A histidine on a surface helix of the target, a RidA family protein from Pseudomonadota, sits in the middle of the site considered here. Around it lie threonines, glutamines and several charged side chains, and a 94-residue minibinder lays two helices across them.

Target sequence: MAAGYGWPQSTAVRAGDYVFVSGVVAIDPGTGERVNGTVTSEAHRVFQNLKLVLESAGTSLERMVQVRAMIYDRIEYDALNRVYRQYVPNGPPARTVWSVQIIDAFKVQLDAIAVA

Starting binder sequence: SSGEGPNTTATLELIAPKTLRVIITDPKGSETLEFSLDGFSEQDIRDVVKQGKDLIALMKAAGVSKKDQVENMQDMMSQATELAARRAAARAAQ

Backbone model:
Amino acid sequence: MAAGYGWPQSTAVRAGDYVFVSGVVAIDPGTGERVNGTVTSEAHRVFQNLKLVLESAGTSLERMVQVRAMIYDRIEYDALNRVYRQYVPNGPPARTVWSVQIIDAFKVQLDAIAVA
Amino acid sequence: SSGEGPNTTATLELIAPKTLRVIITDPKGSETLEFSLDGFSEQDIRDVVKQGKDLIALMKAAGVSKKDQVENMQDMMSQATELAARRAAARAAQ
Repeated sequence: MAAGYGWPQSTAVRAGDYVFVSGVVAIDPGTGERVNGTVTSEAHRVFQNLKLVLESAGTSLERMVQVRAMIYDRIEYDALNRVYRQYVPNGPPARTVWSVQIIDAFKVQLDAIAVA
Repeated sequence: SSGEGPNTTATLELIAPKTLRVIITDPKGSETLEFSLDGFSEQDIRDVVKQGKDLIALMKAAGVSKKDQVENMQDMMSQATELAARRAAARAAQ
């Protein structure tokens, strides 16, 4: 998902009862190409990319216990949440949201931990 | 979402002059949205059309309700409009 560009890193790591996922950005999972957009469009793609990664690791969005969400501008916090609630059911994970500059001009990035 | 959301279809098209029209339909009916692209550069227009089509496809795949699709489309367009305005201001300052 998040390509390592030849650097030593993994998209997801299983350790004991948990799956750790990092660096999920709005990349087309079939081509590896960046699909930069608005916060809303990137958030939808990022959640669907996260879903693919978690499922490939044998878990799901419903099993997340921690999410770290990064957005490029705090003014988009409500728009992020309006997408977030569509993917994260009742009993949501622990969450922190940061306003930060993200690599490759992405507007949304997610990290997550899920129970395996 | 579980992927069990309402059956929806959506269309997005440019109509003259410089208006983006989105129609989102489910069994209960259609919602029509029209957004002004005044102030968008030709590149900004290409970008937002692509992003809108991508967003429609992503929301359909996730089973997002018509109501939430309307809301998210409005959010995306507000964001795209602000970005286009910032780009126009930056060009004018050069």

All structures and binding outcomes here are computed predictions, not measurements.

At the start, the binder's helix 1 sets L55, L58 and M59 against that histidine, target H44. A loop carrying V64 leads to helix 2, where N72, D75 and Q79 make polar contacts. Each design applies one or two swaps to the template, the best design so far.

V64I/L83E likely makes a tighter binder than the starting design. In the binder's loop, I64 keeps valine's contact with target Q86 and also reaches H44. On helix 2, L83 has no steady partner, whereas E83 forms a salt bridge with target K107. Either the longer reach or the charge pair could explain the gain. Both swaps enter the template.

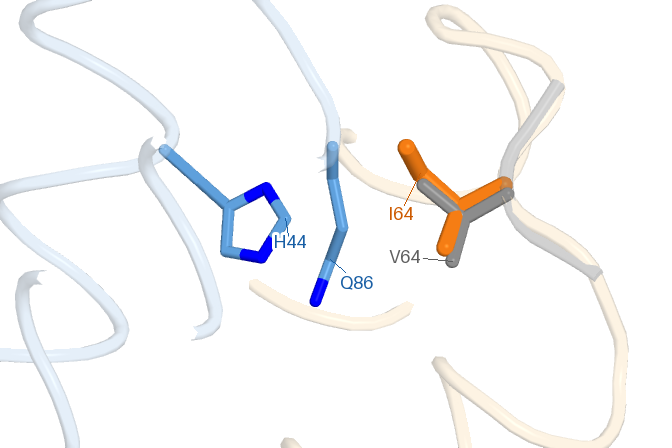
V64I beside target H44 and Q86, with the old side chain gray, the new one orange and target residues blue. Here and below, any dashes link polar atoms that lie close in one sampled model; only those that persist from model to model count as bonds in the text.

On this prediction, L58H/M59S would make binding much weaker. On helix 1, H58 retains leucine's contacts with target R45 and Q48 but loses H44, which the short S59 now only grazes. Stripping nonpolar cover from the target's histidine ring is a plausible cause, though the two swaps cannot be separated.

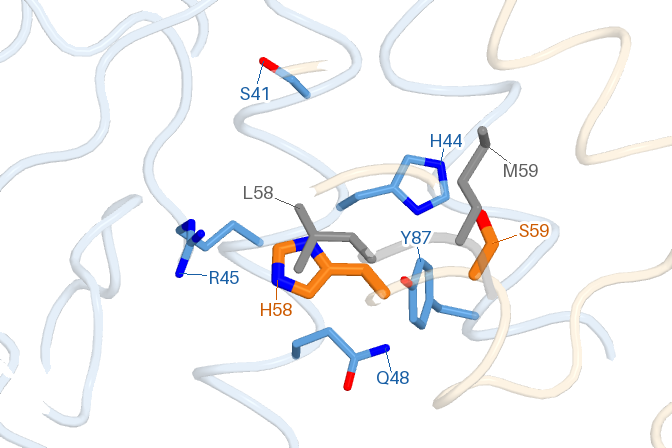
L58H/M59S with target H44, R45 and Q48.

Checked in silico, A62G/Q79H looks like a large downgrade. Without alanine's methyl group, position 62 on helix 1 hardly meets target Y87. On helix 2, Q79 hydrogen-bonds to target T38, T40 and E76 and to the backbone of V39 and T40, but H79 keeps only E76. Binder Q51 also loses hold of target G37 and T38, suggesting that this whole end of the interface loosens.

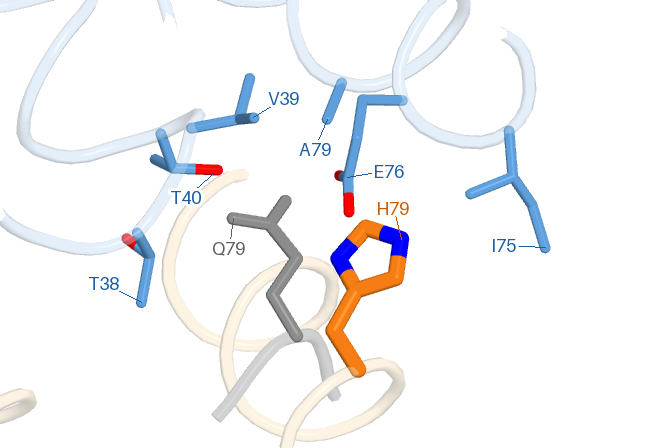
Q79H with target T38, V39, T40 and E76.

The predicted change in binding for Q51R/D75M is a large decrease. In the template, Q51 on helix 1 hydrogen-bonds to target T38 and S41, and D75 on helix 2 pairs with target R82. The variant cannot be placed reliably, so its contacts are unknown. Methionine cannot form that salt bridge, and arginine may be too long for glutamine's niche.

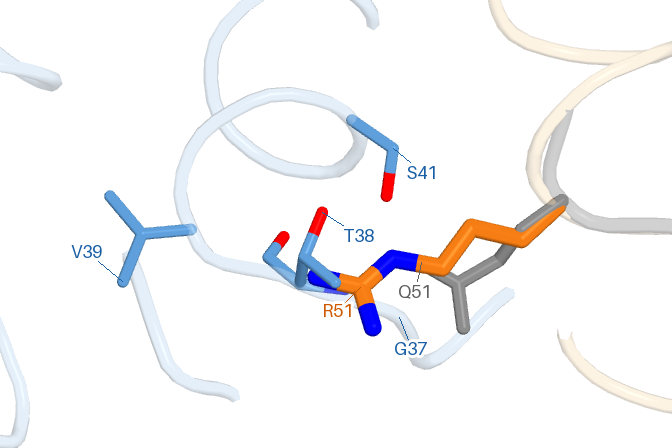
Q51R, laid onto the template's pose, near target G37, T38 and S41.

Introducing L58Q is expected to lower binding. Glutamine meets the same target residues as leucine, H44, R45 and Q48, and the backbone hydrogen bond to Q48 survives. The partners alone therefore do not explain the loss. Burying a polar amide probably costs more than burying leucine, because the amide must first give up its water.

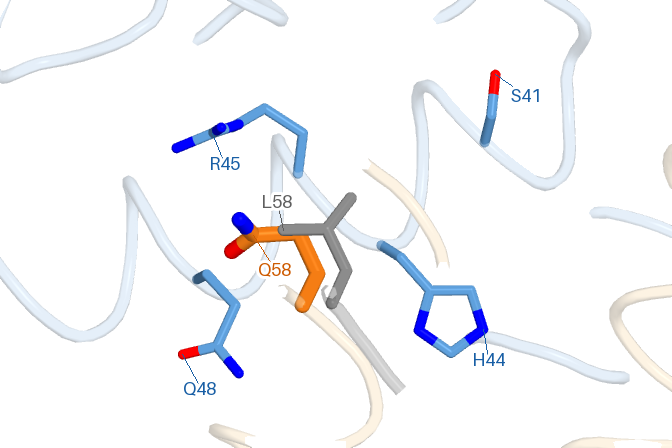
L58Q with target H44, R45 and Q48.

E82R likely tightens binding relative to the template. The original glutamate on helix 2 lies close to target E76, placing like charges together. Arginine forms a salt bridge with E76 instead and rests against target I75. Turning repulsion into attraction is the probable benefit, even though binder Q51 loses its bond to the backbone of target T38. E82R is carried forward.

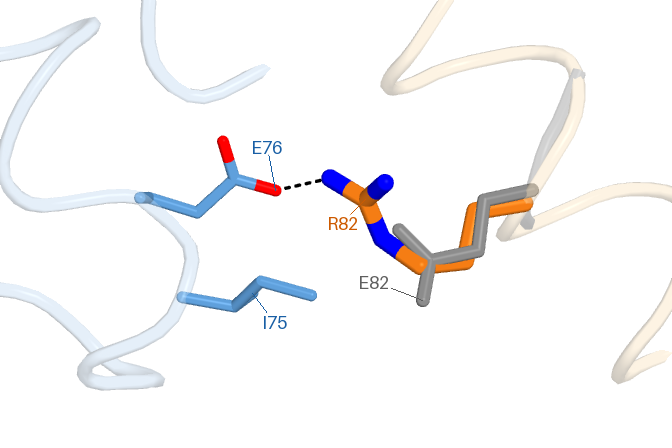
E82R with target I75 and E76.

Q79H alone would, on this prediction, make binding weaker. Histidine touches target T38, Y72 and K107 and still hydrogen-bonds to E76, but glutamine's bonds to the T38, V39 and T40 stretch disappear. A rigid ring apparently cannot put its polar atoms where the flexible amide does. This suggests that Q79H also contributes to the loss seen with A62G/Q79H.

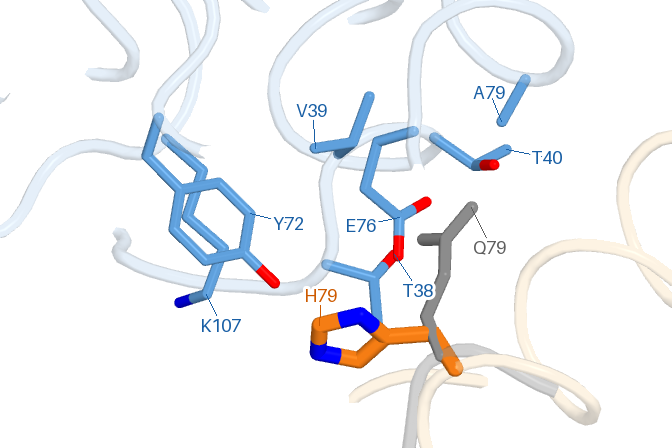
Q79H among target T38, V39, T40, Y72, E76 and K107.

In silico, Q79K looks like a severe downgrade. No dependable model of the complex emerges, so the explanation rests on chemistry. Glutamine can both donate and accept hydrogen bonds beside the backbone of target V39 and T40. Lysine can only donate, and its charge may be hard to bury there.

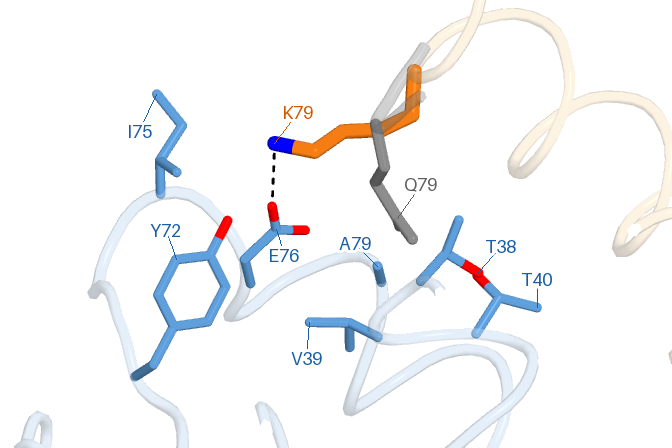
Q79K with target T38, V39, T40 and E76.

For D75I, the computed change in binding is a steep decrease. Aspartate touches target A79 and forms a salt bridge with target R82, while isoleucine merely leans on that arginine. Binder L55 and N72 also lose contact with target T40. The charge pair seems to help seat the binder, which would fit the poor showing of the design containing D75M.

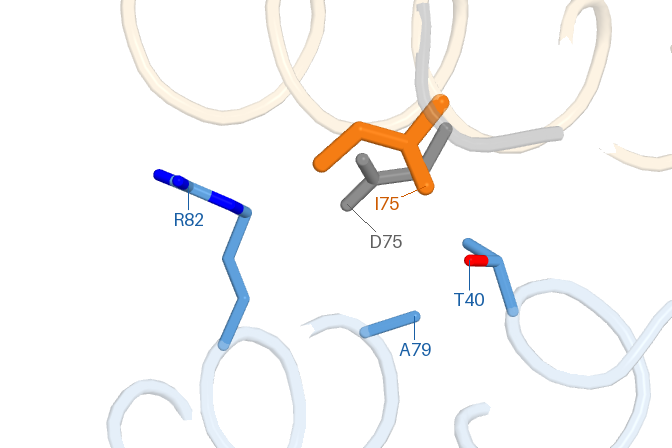
D75I with target T40, A79 and R82.

Introducing M59V/A62K is predicted to reduce binding. On helix 1, V59 still touches target H44, and K62 keeps the contact with target Y87 while adding a hydrogen bond to the Q86 backbone. However, binder L55 parts from target T40 and S41, and binder I64 from H44. The lost packing may outweigh the new bond, though neither swap can be singled out.

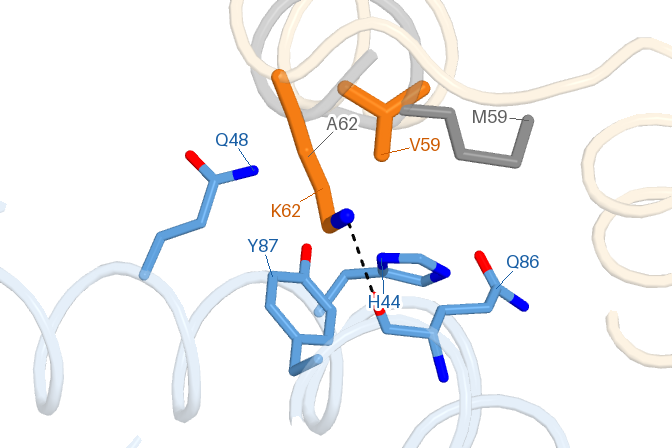
M59V/A62K with target H44, Q86 and Y87.

E71R likely leaves the binder neither tighter nor looser. This helix 2 swap gives up a salt bridge with target R85 and puts a positive charge beside target R82. Binder D54 gains a bridge to target R45, which may compensate, or position 71 may simply contribute little. The template keeps E71.

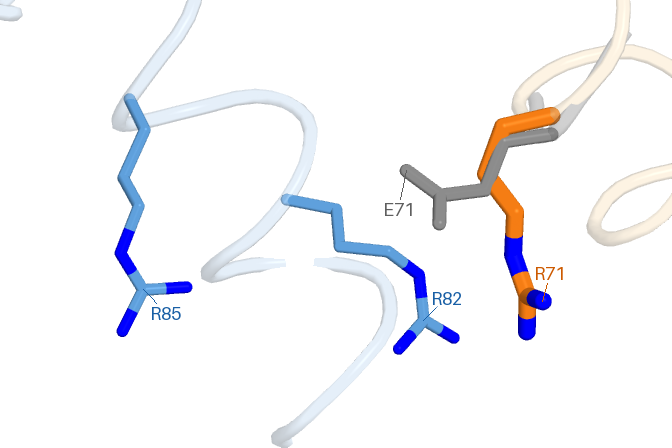
E71R with target R82 and R85.

As modelled, A80E would make binding no different. Alanine on helix 2 scarcely reaches target T38, and the longer glutamate settles against it. Meanwhile, neighbouring binder Q79 loses its hydrogen bonds to target T38 and E76 but keeps those to the V39 and T40 backbone. Gain and loss may cancel, and the swap is not retained.

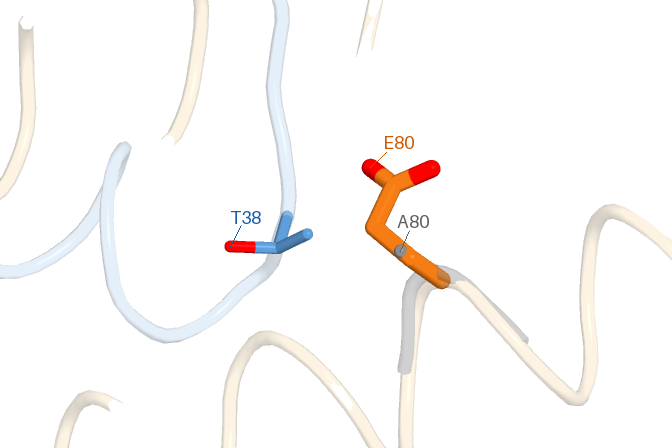
A80E beside target T38.

Checked computationally, E83W looks like an even trade. Tryptophan replaces the salt bridge to target K107 with packing against K107 and Y72, plus a hydrogen bond to that tyrosine. Such different side chains faring alike suggests a tolerant position at the rim of the interface. E83 stays in the template.

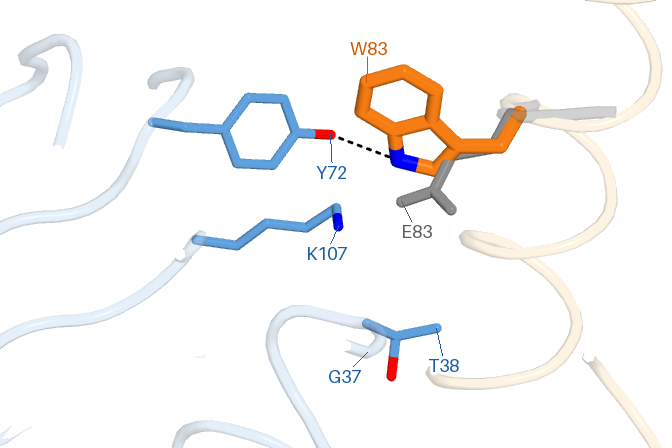
E83W with target Y72 and K107.

The predicted effect of N72L is a large drop in binding. From helix 2, asparagine hydrogen-bonds to target H44 and Q86. Leucine keeps the contact with target T40 and adds target R82 and V83, but it can make neither bond. Extra nonpolar contact appears to be a poor substitute for satisfying polar groups in the middle of the site.

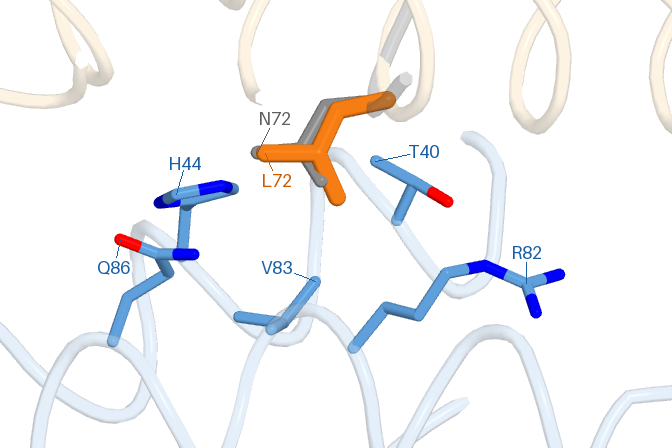
N72L with target T40, H44, R82, V83 and Q86.

Introducing N72H is expected to leave binding about the same. Histidine fits against target T40, H44, R82, V83 and Q86 and preserves the hydrogen bond to Q86, though not the one to H44. Comparison with leucine suggests that position 72 accepts more bulk as long as it can still hydrogen-bond. The template retains N72.

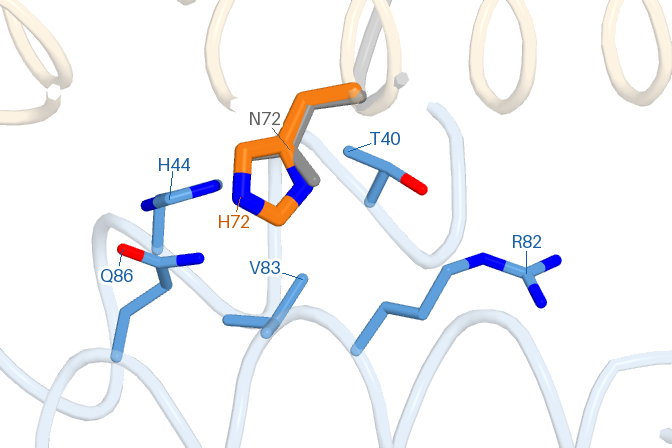
N72H with target T40, H44, R82, V83 and Q86.

L55H/M59E likely makes a far looser binder. In the template, L55 lies against target T40, S41 and H44, and M59 also covers H44. The variant has no trustworthy placement from which to read new contacts. As with L58H/M59S, making the nonpolar face of helix 1 polar is the probable cause.

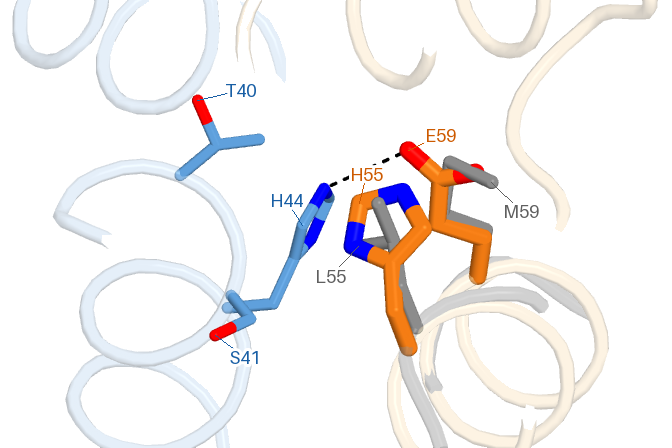
L55H/M59E with target T40, S41 and H44.

On this prediction, Q51E would make binding stronger. In the current template, Q51 touches only target G37. Glutamate also nestles against target T38 and S41, hydrogen-bonding to both and to the T38 backbone. These residues lie around the start of a target helix, where hydroxyls and exposed backbone NH groups should suit a negative charge. Q51E joins the template.

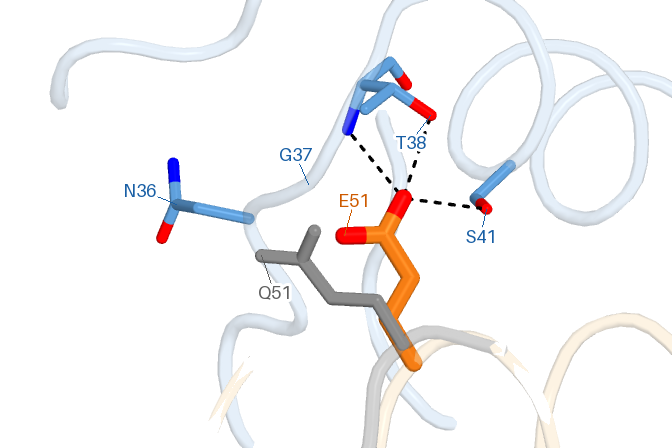
Q51E with target G37, T38 and S41.

Examined in silico, L58F/A61I looks like a downgrade. On helix 1, phenylalanine keeps leucine's contacts with target H44, R45 and Q48, and I61, like alanine, only brushes Q48. Binder I64 loses touch with target H44, perhaps because the added bulk shifts the fit. The contacts offer no firmer explanation, and neither swap is kept.

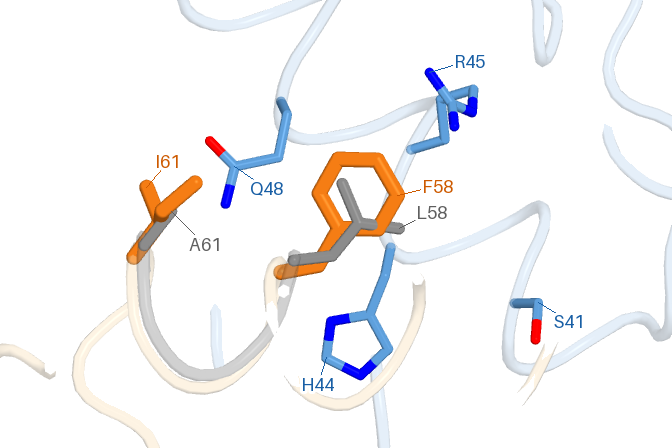
L58F/A61I with target H44, R45 and Q48.

The best design of the series carries Q51E/V64I/E82R/L83E. It is predicted to bind far better than the start, and its interface is modelled with confidence.

Final binder sequence: SSGEGPNTTATLELIAPKTLRVIITDPKGSETLEFSLDGFSEQDIRDVVKEGKDLIALMKAAGISKKDQVENMQDMMSQATREAARRAAARAAQ

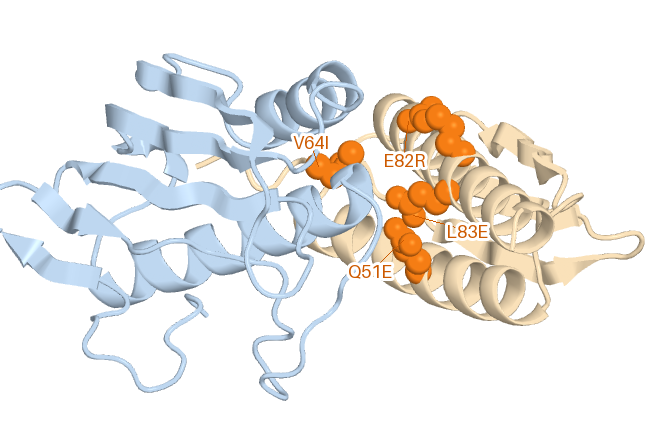
The final complex, with the target pale blue, the binder pale orange and the side chains that differ from the start as orange spheres.

Against this target, the predictions favor a nonpolar patch around H44, supplied by binder L55, L58, M59 and I64, with the small A62 against target Y87. Leucine at 58 fares better than glutamine, while the evidence for the other members of the patch comes from paired swaps.

Around the patch, they favor closely matched polar side chains. Binder position 51 prefers glutamate for target T38 and S41, and position 79 prefers glutamine for the backbone of target V39 and T40. Position 72 needs a hydrogen-bonding partner for target Q86, either asparagine or histidine. Aspartate at 75 complements target R82, and arginine at 82 complements target E76.

Binder positions 71, 80 and 83 tolerate the alternatives tried, and the salt bridge from E83 is not among the final model's contacts, so not every charge pair appears to carry weight. The changes to avoid, on these predictions, are polar groups in the patch around target H44, nonpolar side chains at binder 72 or 75, histidine or lysine at 79, and a negative charge at 82.